# Shaping a nanobody against a bacterial DUF4326 domain-containing protein

Target sequence: MPGYPVRIQRKRTKGWKMPPNTIYVGRPSKWGNPYKTGDKACDARCYRKELEWYLDKNSVISKKHEQILAGLKKLKGKNLACWCPLDSPCHADILLEIANRG

Starting nanobody, numbered sequentially along the chain: QVQLVESGGGLVQAGDSLRVSCAGSGFTGTVRFMGWFRQAPGKEREFVASIDRRGDTDYADSVRGRFTISRDNAESMMYLQMNSLKPEDTAVYYCAALVDDDDDDDSFFGTFYWGQGTQVTVSS

The predicted pose of the binder on its target:
Amino acid sequence: MPGYPVRIQRKRTKGWKMPPNTIYVGRPSKWGNPYKTGDKACDARCYRKELEWYLDKNSVISKKHEQILAGLKKLKGKNLACWCPLDSPCHADILLEIANRG
Amino acid sequence: QVQLVESGGGLVQAGDSLRVSCAGSGFTGTVRFMGWFRQAPGKEREFVASIDRRGDTDYADSVRGRFTISRDNAESMMYLQMNSLKPEDTAVYYCAALVDDDDDDDSFFGTFYWGQGTQVTVSS
């Protein structure tokens, strides 16, 4: 069995390649974190609140609810890549957790 | 064009109250988040308070119990009531909003907008 999927730091160094079974979730992808407040803890926390809000089936934005659910199914079991250093808060950790819940 | 315009900043004495306002216009979708951030000279911008579309509020520990965020949906206004002001509250206060345009197929989470800021100065 493959291990639990992990967050990957995408790099610009020569020779770096995206690992197999990995999806980029930074900007400008649909999964990009719109919060760039200068407060990285706020950016991650606020992203979680937005994602949880869209997942609530009682939400008034029903079109995006179903789109996000379908998108999360595609993220399940995949490593998720972003530019963020692995020791920094990142929305990719939140996606990793939520897509693989259950 | 989405615009956020802060007003109500000024010079006050420690212990005073002040209310800053944020007027929003040009929204092309649902406002999912509104908040206040502040930046003191030589420091990084920091979170102050937020209110989401359900009315749930959140506050930085440094202002909890002294500041109250509120929202008037009918007038597209957000307010920050600042009581018991201290010199360390001196900063430029920025309004911010996350706007989700239901017709935008390129993004799940919408676009984050900033105001230009209003100066609050608290003297001893």

All structures and binding outcomes here were predicted from models of the interface, not measured.

## The CDR loops and the target surface

S107K was expected to weaken the complex with the target, so the starting design was kept. In the binder's CDR3, both serine and lysine made a backbone hydrogen bond to target K64, and the longer side chain added nothing. Elsewhere, binder F112 lost its contact with target T37. A positive charge may also have been unwelcome near the target's lysines.

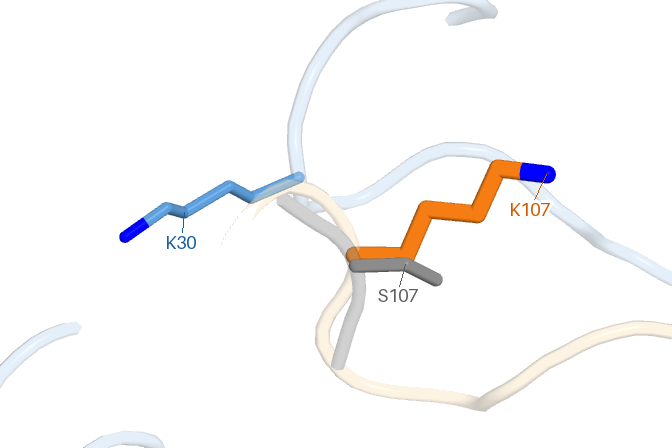
S107K beside target K30, with the old side chain in gray, the new one in orange and the target in blue. These views use one predicted model apiece and draw its polar contacts as dashes; some don't hold up in repeat predictions, and the text doesn't count them.

For R32L+R54Y+D105E, the prediction was a setback. Binder R32 had formed a salt bridge with target E50, hydrogen-bonded to Y54 and rested against W53, Y54 and I61. Leucine kept only the contacts with the aromatic rings. Binder position 54 lost its salt bridge to target D56, and position 105 its backbone hydrogen bond to target K30. New contacts, including a hydrogen bond from binder S50 to target K49, apparently did not compensate, although no single substitution could be blamed.

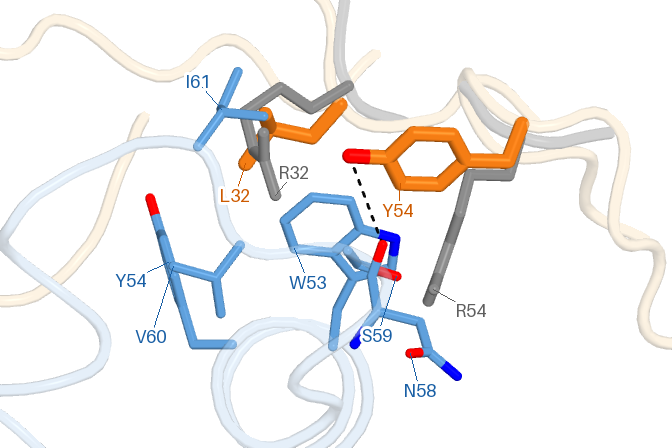
R32L+R54Y near target W53, Y54, N58, S59 and I61, with the old binder laid onto the new pose.

R54V+L98M+F108Y appeared to impair predicted binding. Valine gave up the salt bridge to target D56, and methionine held target P34 and Y35 but not E50. Binder Y108 kept the phenylalanine's contacts with target K30, W31, Q67 and I68, yet lost the backbone hydrogen bond to K64. Each substitution cost something, so their effects could not be separated.

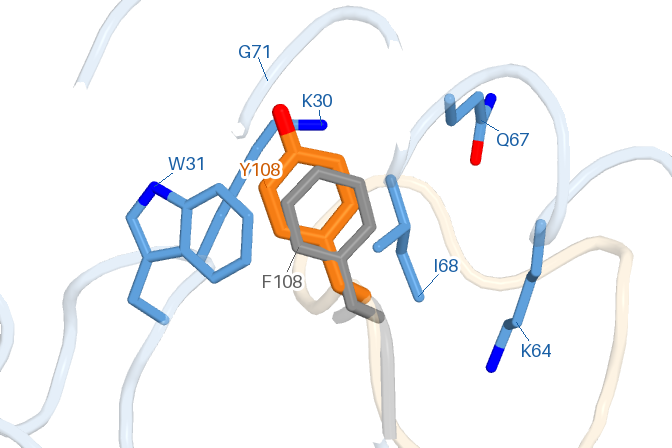
F108Y among target K30, W31, K64, Q67 and I68.

The F112M variant was predicted to lose affinity. In CDR3, binder F112 lay across target P34, Y35 and T37, whereas methionine reached only P34 and Y35. Both side chains are hydrophobic, but a broad, rigid ring probably covered this loop better than a narrow, flexible chain.

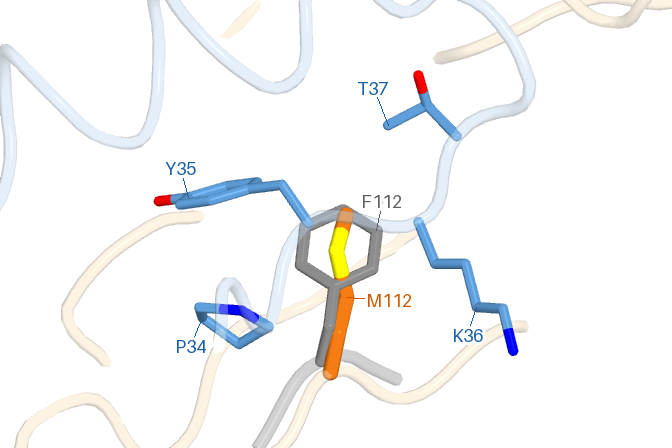
F112M beside target P34, Y35, K36 and T37.

With F108P, recognition of the target was expected to deteriorate sharply. The backbone of binder F108 had hydrogen-bonded to the backbone of target K30, while the residue nestled against K30, W31, Q67 and I68. The proline variant could not be placed reliably on the target, so its contacts were unknown. Proline lacks an amide hydrogen and restricts backbone shape, either of which could have disrupted this pairing.

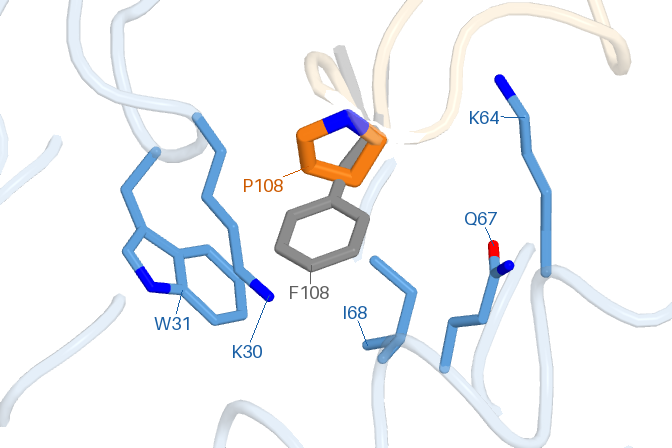
F108P with target K30, W31, K64, Q67 and I68.

R32D+F33M+D103N was expected to weaken the complex, leaving the starting sequence as the best design so far. In CDR1, aspartate put a negative charge close to target E50, where arginine had made a salt bridge. Binder M33 still touched target Y35, and binder N103 had no stable partner. The salt bridge from binder D58 to target R45 also disappeared. Charge repulsion was a plausible contributor, though it was not tested alone.

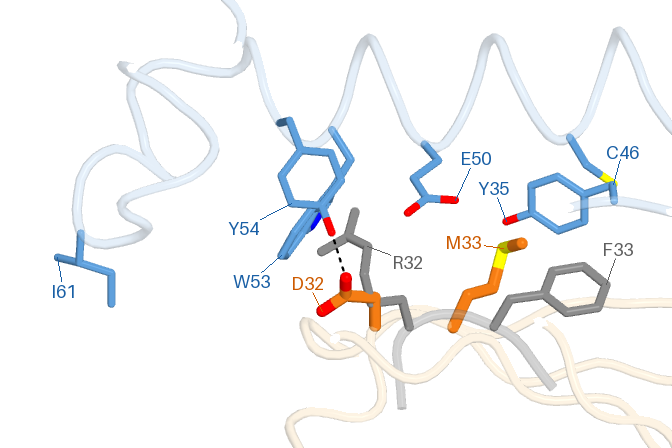
R32D+F33M near target Y35, C46, E50, W53 and Y54.

## CDR3 and the hydrophobic patch around target W31

For F109E, the prediction was an improvement, and this variant became the best design so far. Binder F109 had sat among target W31, P34, Y47, L51 and Y54. Glutamate, poorly suited to such a hydrophobic site, left it and only grazed target P28. The interface rearranged, and neighboring binder F108 now reached target Y47, L51 and Y54.

Binder F33 also gained target C46, binder D106 met target Q67, and binder D56 formed a salt bridge with target K49. Some contacts were lost, including the hydrogen bond from binder D100 to target Y54. The benefit probably came from the new arrangement as a whole, a reminder that a well-packed residue can hold a loop in a less favorable position.

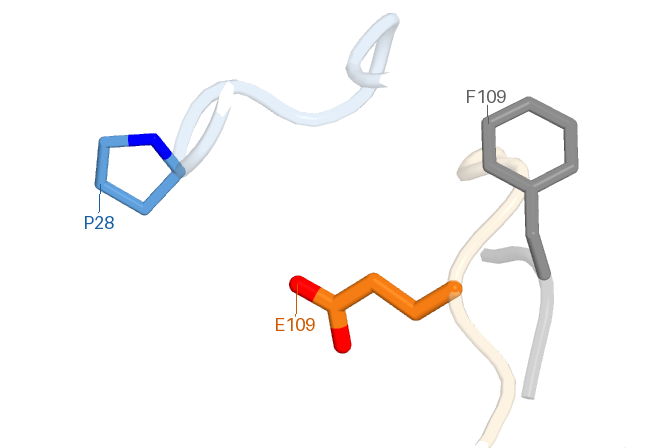
F109E near target P28, with the old binder laid onto the new pose.

D105Y appeared to have essentially no effect on predicted binding and was not kept. In the rearranged CDR3, aspartate only brushed target K64 and Q67, while tyrosine leaned against target K63. A ring can lie along a lysine's hydrocarbon stem, but here that contact seemed to be worth little.

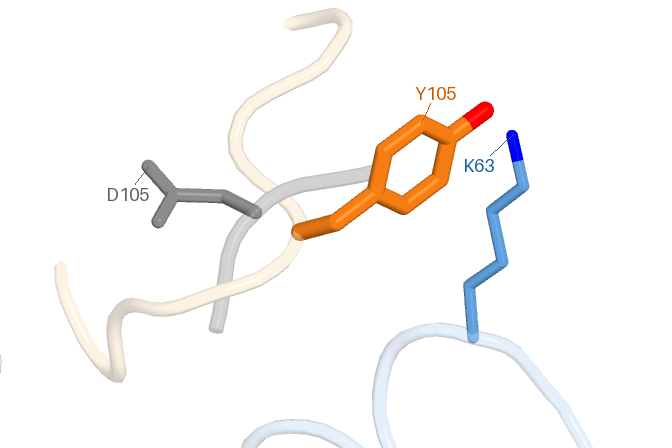
D105Y beside target K63.

## CDR2, CDR3 and the target helices

The D52F+R54S+F108L variant was predicted to gain affinity and became the best design so far, with F109E retained. In CDR2, binder D52 had scarcely reached target K49, whereas phenylalanine settled against both C46 and K49, offering a nonpolar face to that helix. Binder S54 touched target W53, as arginine had.

In CDR3, leucine preserved the backbone pairing with target K30 and the contacts with W31, Y47, Y54 and I68, though not L51. Elsewhere, binder F47 gained target R45, binder D58 formed a salt bridge to target K49, and binder E109 hydrogen-bonded to the backbone of target S29. Tighter packing around CDR2 was a reasonable explanation, but the credit belonged to the combination.

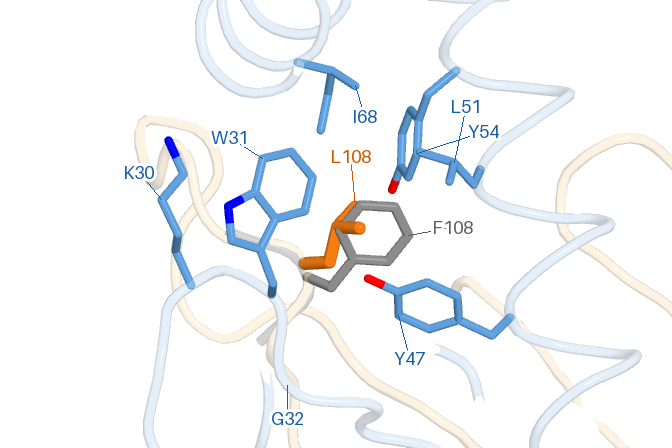
F108L among target K30, W31, Y47, L51, Y54 and I68.

With D100E, recognition was expected to continue largely unaltered, so aspartate stayed. Binder D100, in CDR3, no longer had a stable partner, and the longer glutamate reached target K64 to form a salt bridge. Such pairs often yield little when both charges are already well solvated, which may have been the case here.

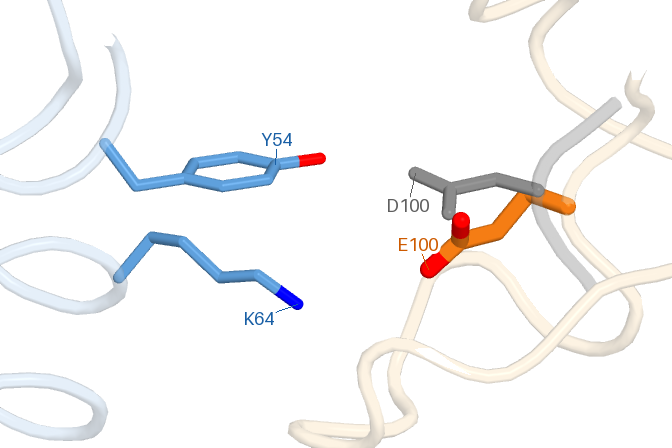
D100E near target Y54 and K64.

## CDR1 and the acidic stretch of CDR3

F33V was expected to weaken the complex greatly. Binder F33, in CDR1, spanned target Y35 in a loop and C46 in a helix, but valine reached only Y35. Binder F47, D58 and F112 also lost their respective contacts with target R45, K49 and K36. The small, branched side chain probably left a gap that unsettled the surrounding interface.

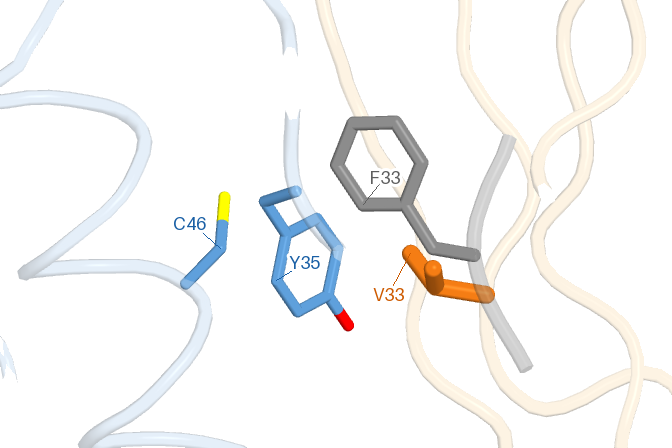
F33V beside target Y35 and C46.

For D104Q, the prediction was a neutral change, and it was not carried forward. Binder D104, in CDR3, made only glancing contact with target K63 and Q67, and glutamine merely skimmed Q67. The negative charge here seemed dispensable.

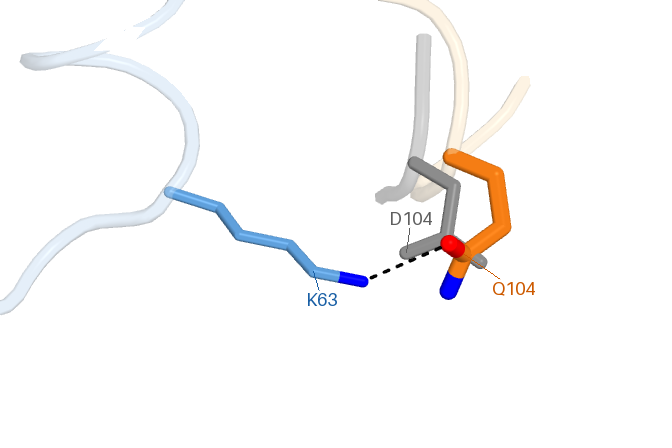
D104Q near target K63.

F33L appeared to impair predicted binding severely. Like valine, leucine kept target Y35 and lost C46, this time without losses elsewhere. Together, these variants suggested that hydrophobicity alone was insufficient at binder position 33, and that the reach and flat shape of the ring mattered.

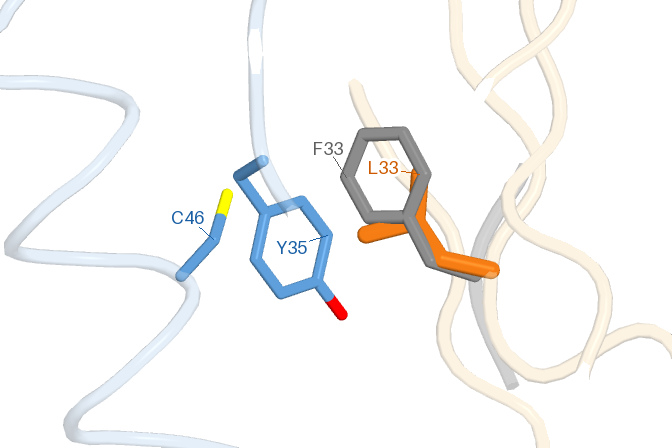
F33L beside target Y35 and C46.

## The edges near target S29 and K63

The E109S variant was predicted to keep roughly the affinity of the best design so far, and glutamate stayed. Serine lost the hydrogen bond and packing with target S29 and only lightly touched K30 and P34, while binder F47 lost target R45. This tolerance suggested that the earlier gain from F109E owed more to removing phenylalanine than to adding a charge.

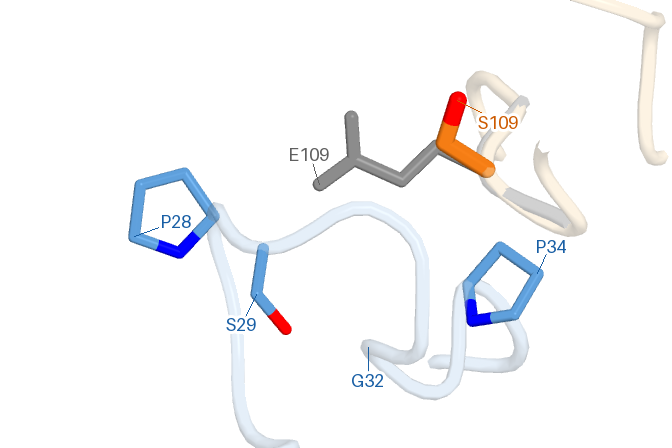
E109S near target P28, S29, G32 and P34.

With T30S+T57I+D105Y, recognition was expected to remain about the same, and none of these substitutions was kept. Binder position 30 in CDR1 had no lasting contact either way, and position 57 in CDR2 lost only a faint touch on target K49. Binder Y105 exchanged a backbone hydrogen bond to target K64 for contact with K63. Hydrogen bonds appeared from binder R53 to target Y54 and from the backbone of binder D104 to target K64, while binder D106 lost its salt bridge to target K30. Gains and losses may have cancelled.

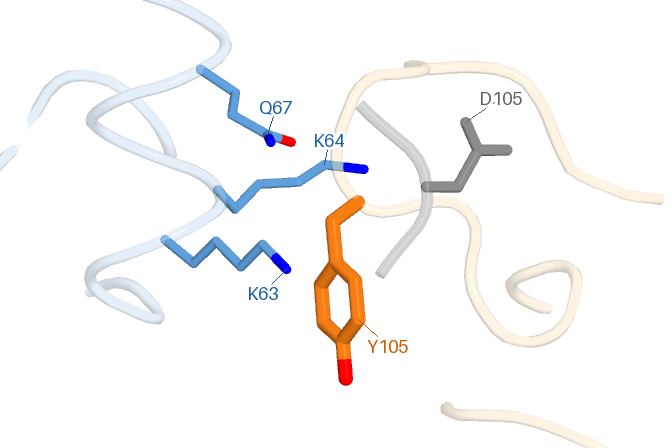
D105Y near target K63, K64 and Q67.

D105L was expected to leave the strength of the complex essentially unchanged and was not adopted. Leucine retained the backbone hydrogen bond to target K64 and added contact with K63. As with tyrosine, extra nonpolar surface at this CDR3 position brought no clear benefit.

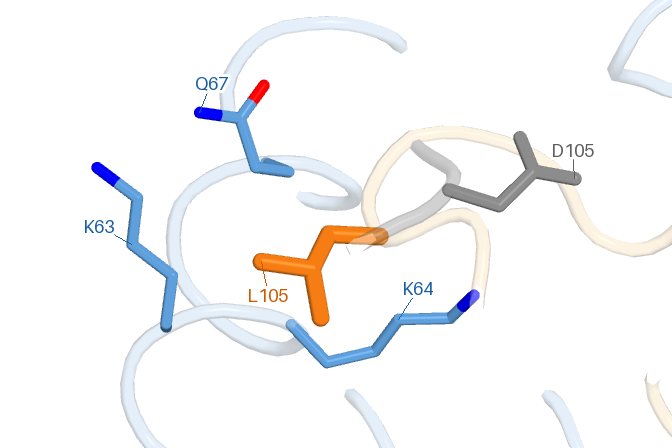
D105L near target K63, K64 and Q67.

## The whole interface

The best design overall carried D52F+R54S+F108L+F109E. It was predicted to bind far better than the starting nanobody, and its interface was modeled with confidence.

Final sequence: QVQLVESGGGLVQAGDSLRVSCAGSGFTGTVRFMGWFRQAPGKEREFVASIFRSGDTDYADSVRGRFTISRDNAESMMYLQMNSLKPEDTAVYYCAALVDDDDDDDSLEGTFYWGQGTQVTVSS

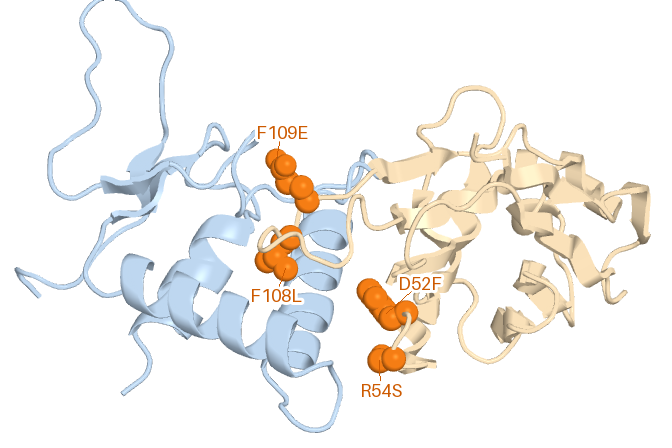
The final complex, with the target in pale blue, the binder in pale orange and the side chains that differ from the start as orange spheres.

The predictions favored a binder with aromatic rings in specific places: F33 spanning target Y35 and C46, and F112 covering the target loop from Y35 to T37. Binder F52 against target C46 and K49 was favored as part of a combination. At binder position 108, they favored a hydrophobic side chain, leucine or phenylalanine, in the patch formed by target W31, Y47, Y54 and I68, with its backbone free to pair with target K30. Beside it, binder position 109 suited a polar residue such as glutamate or serine.

Around this core, the best model paired opposite charges: binder R32 with target E50, binder D56 with target K49, and binder D58 with target R45 and K49. Binder framework residues F37, F47 and W114 added packing around target T37 and C42, though they were never varied.

The predictions argued against smaller aliphatic residues at binder position 33 and, in the starting design, against proline at 108, lysine at 107 and methionine at 112. They also disfavored replacing binder R32, although only combinations tested this. The substitutions tried alone at binder positions 100, 104 and 105 made little difference, even when they added a contact.